User: The target is a PqqD family protein from Siccirubricoccus, possibly just one domain, and the binder is a 66-residue miniprotein.

Target sequence: MSCPTGHYSQMPGLRLRPVRELGVCVVFAPAEARLFRLNAQSWLALELCRGGTTAAALRKAWREVVTSDDAEERLRVALDLLLANRLLHHEPAPAEAPMTAAS

Starting binder: MSLEEFIEELLEDRGDVPPKVEKFLEQEEERRKEKGEKHLESPNMQRIPEENIEEELKEIIKVIKQ

Folding the sequences together gives this model.
Amino acid sequence: MSCPTGHYSQMPGLRLRPVRELGVCVVFAPAEARLFRLNAQSWLALELCRGGTTAAALRKAWREVVTSDDAEERLRVALDLLLANRLLHHEPAPAEAPMTAAS
Amino acid sequence: MSLEEFIEELLEDRGDVPPKVEKFLEQEEERRKEKGEKHLESPNMQRIPEENIEEELKEIIKVIKQ
């Protein structure tokens, strides 16, 4: 189970406030005036997408830190939630994605 | 937008956890495994409902200001 290829980036304008005492990050999404509480895993995933990243680079950075057997599944769960709540944006790989898949 | 102004003030005082936060979080996860089993009830992400925003922010601010 791996995350879809392409680019992931934080939605513009997000405000992230670490709350170290609780081990969470409070995130405000001004476009929809929504407030979120992220646990450390979702927070890490969101942080790694700061400035945009490819799926490959994201997985690499994640695996360098999260070493448990289910690290990739945990990343996928975090990404799915962040995307569903529009805290991340995912752009599929460019039209020149690996040609082996395209045809 | 009084809540939004409040959130901005909160976020201005970043309390920035460094980029190596993930390493620290990994160590924290091991520690929480011993004690945080009750804390692990928190989901990966929780949207705070509008009717609860004020109360949640009050609690968060109190923790931050502690």

What is the site like?

Model: It spans target strands and helices. Binder residues 45–47 form a strand beside the target's L35–R37, and two binder helices cover target residues including R15, R17, V26 and F28. A long binder loop reaches the target's W43. All structures and outcomes here are computed predictions, untested by experiment.

User: What do the binder replacements R14Y, V21L and I48F do?

Model: The design is expected to be a weaker binder, so the start stays. Originally, V21 rests on target W43, and I48 lies against target L35 and F36. Larger side chains may crowd these spots, but the new pose is too uncertain to tell.

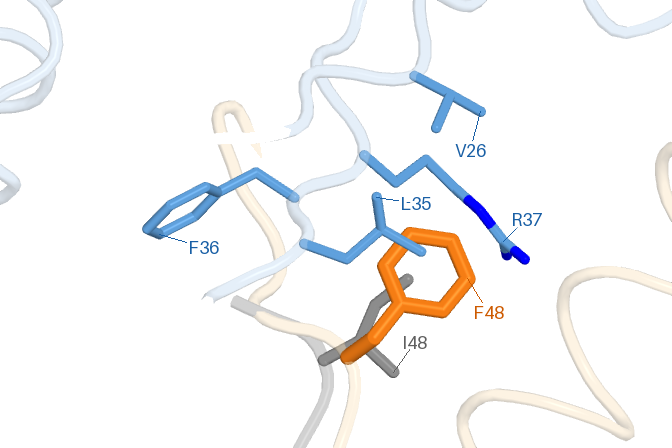
Binder I48F near target L35 and F36, with the old side chain gray, the new one orange and target residues blue. The close-ups each come from a single predicted structure, whose polar contacts are dashed; the description keeps to bonds found in a majority of the models.

User: And L11W, V17F and Q46E?

Model: The modelled interaction is about as strong as before, and none is kept. W11 reaches target F28 but gives up L16 and R17. F17 adds contact with target R20, and E46 forms a salt bridge with target R37. Gains and losses may cancel.

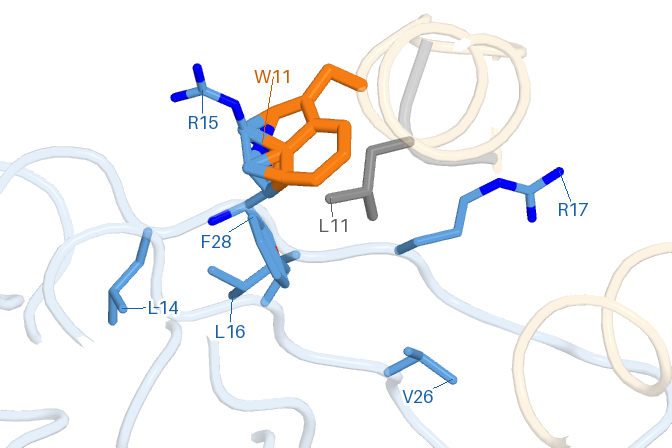
Binder L11W near target R15, L16, R17 and F28.

User: What about L11F, L25M and M45L?

Model: These are expected to enhance affinity greatly, making this the best design so far. F11 keeps leucine's contacts with target R15, L16 and R17 and adds F28, plausibly a good aromatic pairing. M25 trades target W43 for G23, while L45 stays among target F36, L38 and L81. Binder E28 also gains a salt bridge to target R74. No single replacement can take the credit.

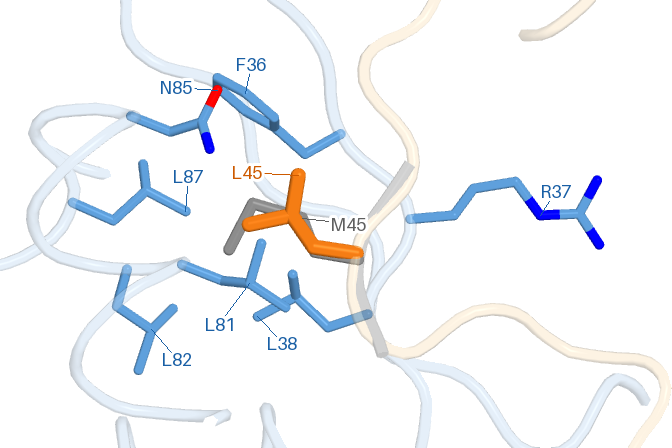
Binder M45L near target F36, L38, L81 and N85.

User: How do F11Y and Q46E fare on that design?

Model: The modelled interaction gets weaker, so both are dropped. Y11 hydrogen-bonds to the backbone of target R15 but loses F28, while E46 again pairs with target R37. The new polar contacts may not repay the lost nonpolar one.

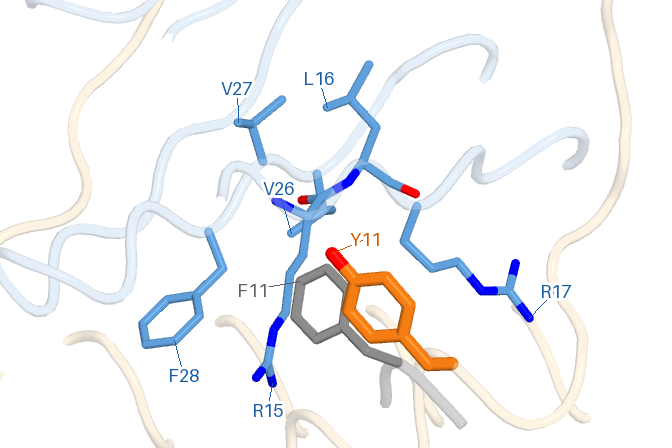
Binder F11Y near target R15, L16, R17 and F28.

User: And F11N, E22S and E56D?

Model: This design is expected to be a weaker binder and is set aside. N11 exchanges the ring's broad contact for a hydrogen bond to target R15. S22 loses the salt bridge to target R20, and the shorter D56 hardly reaches target R37, glutamate's former partner. Any of these losses could contribute.

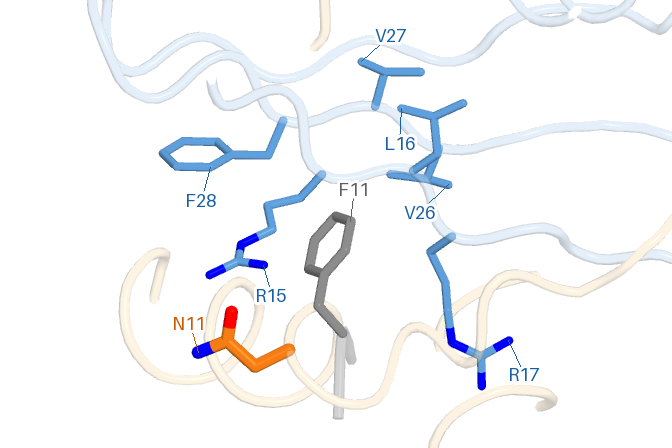
Binder F11N near target R15, R17 and F28.

User: What happens with R14E, E22H and L45Y?

Model: They are expected to reduce affinity sharply and are discarded. E14 gains a salt bridge to target R15, but H22 loses the one to target R20. Y45 leaves target F36 and L38 and hydrogen-bonds to Q41, perhaps because its hydroxyl is ill suited to leucine's greasy pocket.

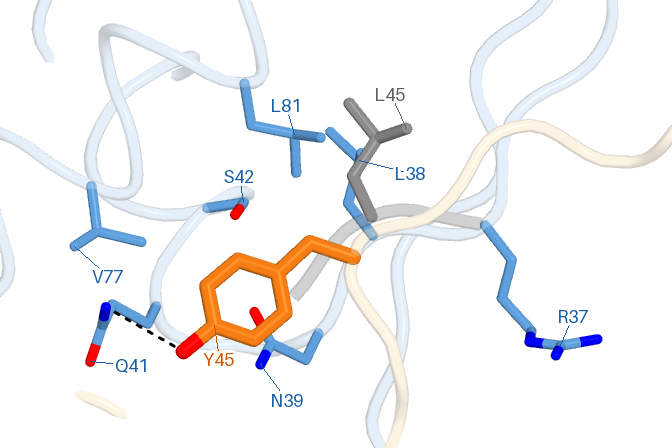
Binder L45Y near target L38, N39, Q41 and L81.

User: How about P43H and I60R?

Model: The modelled interaction gets much weaker, and neither is retained. Binder position 43 only grazes target N39 either way. I60 sits on target V19 and V26, whereas R60 leaves both and approaches target R37. Lost hydrophobic contact and repulsion between arginines are plausible causes.

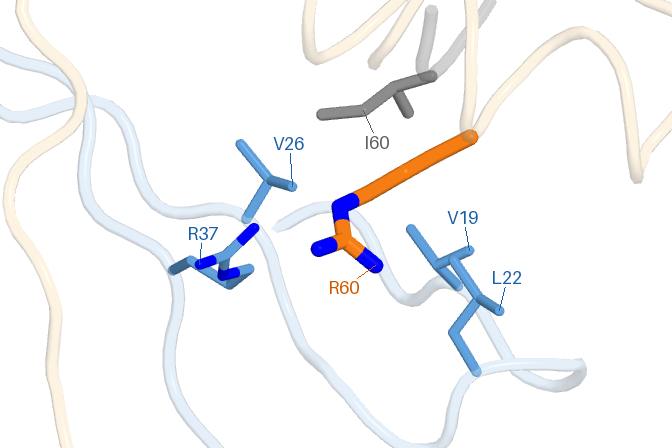
Binder I60R near target V19, L22, V26 and R37.

User: And F24L, N44S and L45F?

Model: Expected affinity hardly moves, so the best design so far stands. L24 touches less of the target helices than F24, and S44 loses the hydrogen bonds to target N39 and S42. F45, unlike tyrosine, stays in the pocket and adds target L87, which may compensate.

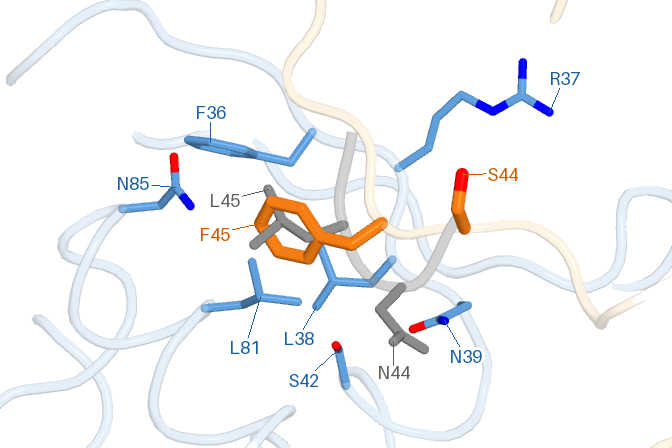
Binder L45F and N44S near target F36, L38, N39 and S42.

User: What do N44P, E55K and V63I do?

Model: The modelled interaction holds level, and they are not adopted. P44 preserves the backbone hydrogen bonds to target N39 and S42 and touches L81. Binder position 55 has no lasting target contact, and I63 meets target E21 and L22 as valine does.

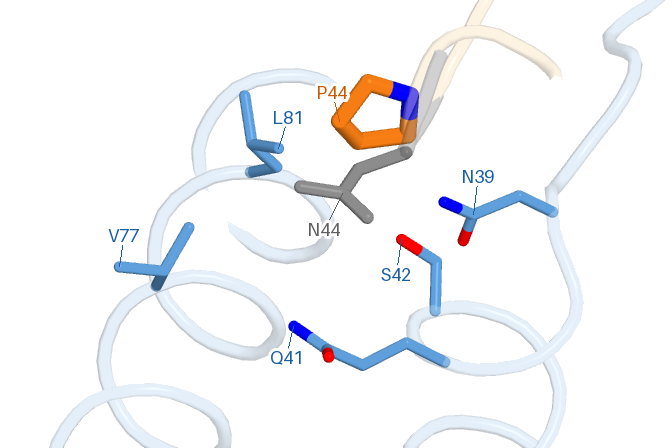
Binder N44P near target N39, S42 and L81.

User: What about F11L, K20L and E28A?

Model: They are expected to reduce affinity and are left behind. L11 loses target L16 and F28, and A28 cannot form the salt bridge to target R74. L20 touches target V65 just as lysine does, so the other two are likelier causes.

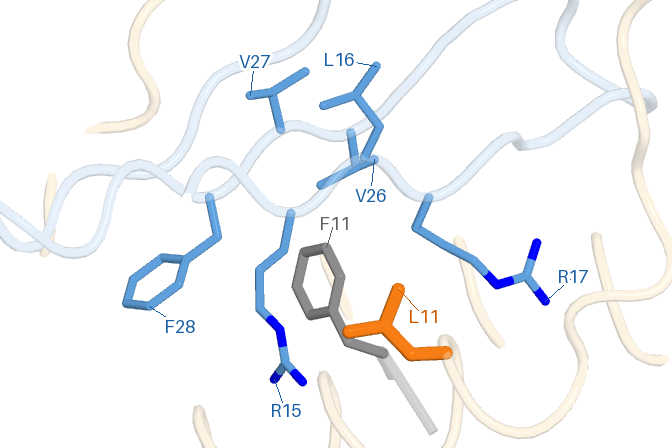
Binder F11L near target R15, L16, R17 and F28.

User: And F11R with E22M?

Model: This is expected to be a much weaker binder, so it is not pursued. R11 loses all steady target contact, possibly repelled by target R15 and R17. M22 touches target W43 but forfeits the salt bridge to R20.

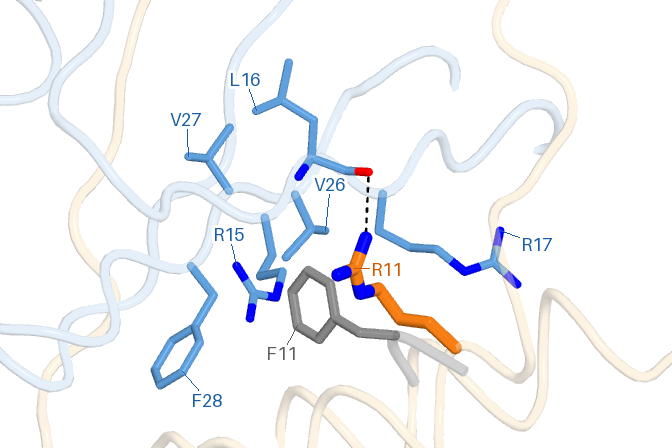
Binder F11R near target R15, R17 and F28.

User: How do R47E and E55K fare?

Model: Affinity is expected to stay about the same, and neither is kept. E47 still lies against target F36 and adds a salt bridge to R34, while K55 remains off the interface. The contacts do not explain why the new pairing brings no gain.

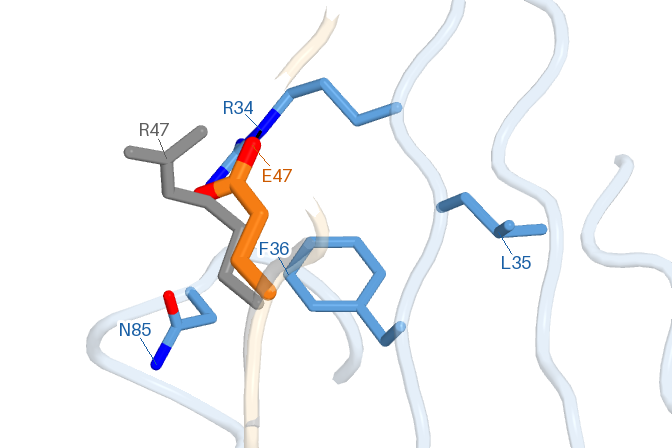
Binder R47E near target R34 and F36.

User: What about L10V and R14T?

Model: The modelled interaction gets stronger, and this becomes the best design so far. V10 keeps leucine's contact and backbone hydrogen bond with target R17, and T14, like arginine, only brushes target R17 and P18. However, binder F11 now also reaches target V26 and L35. The smaller side chains may let the helix settle better, and removing a positive charge near target R17 may help.

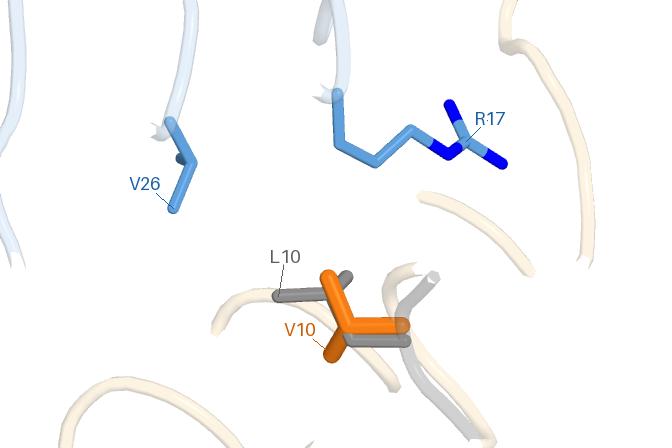
Binder L10V near target R17 and V26.

User: What do E8P and M25L do to that design?

Model: They are expected to reduce affinity greatly, so both are dropped. P8 loses glutamate's salt bridge to target R15, and proline tends to disrupt helices. L25 keeps target A40 and W43, trading G23 for L44. Proline is the likelier cause, though it is not tested alone.

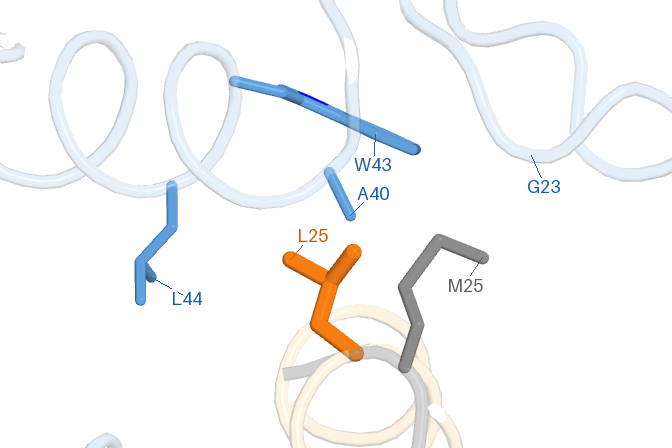
Binder M25L near target G23, A40, W43 and L44.

User: And E26K with L40Y?

Model: The modelled interaction is essentially unchanged, and neither is carried forward. Both binder loop positions lack steady target contact before and after, which probably explains their tolerance.

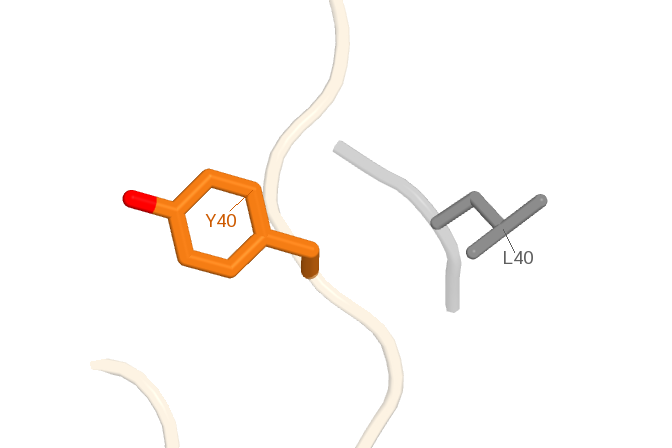
Binder L40Y, with the old binder laid onto the new pose and no target residue close enough to draw.

User: What about L40Y with N44L?

Model: The design is expected to bind about equally well and is not adopted. Y40 again stays clear of the target. L44 loses asparagine's side-chain hydrogen bond to target N39, but keeps the backbone bonds and adds contact with target Q41.

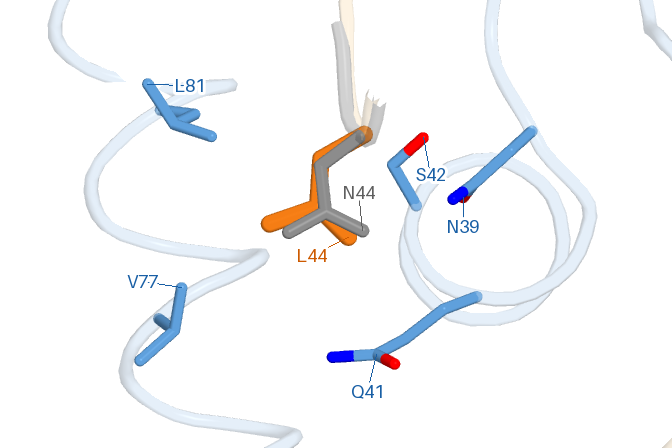
Binder N44L near target N39, Q41, S42 and L81.

User: Which design is best overall?

Model: The one carrying L10V, L11F, R14T, L25M and M45L. Its predicted interface is confident, and it is expected to be a much stronger binder than the start.

Final binder: MSLEEFIEEVFEDTGDVPPKVEKFMEQEEERRKEKGEKHLESPNLQRIPEENIEEELKEIIKVIKQ

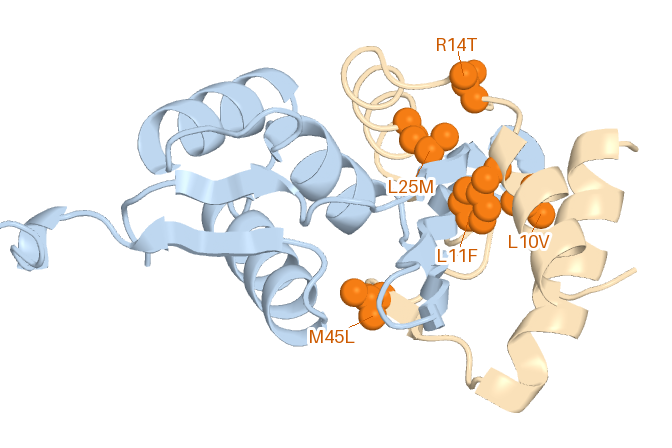
The final complex, with the target pale blue, the binder pale orange and side chains that differ from the start as orange spheres.

User: What does this target want from a binder?

Model: Since replacements come in groups, each preference is an inference. The predictions favor phenylalanine at binder position 11, spanning target R15–R17, V26, F28 and L35, with smaller residues at binder positions 10 and 14. They favor a nonpolar side chain such as leucine or phenylalanine at position 45, against target F36, L38 and L81, and isoleucine at position 60, on target V26.

The binder's Q46 and I48 anchor it through backbone hydrogen bonds to target R37 and L35, while positions 44, 47 and 55 tolerate change. Binder glutamates 8, 22, 28 and 56 appear worth keeping opposite target R15, R20, R74 and R37, although extra salt bridges bring no evident gain. The predictions argue against polar side chains at binder positions 11 and 45, arginine beside the target's arginines, and proline within the first helix.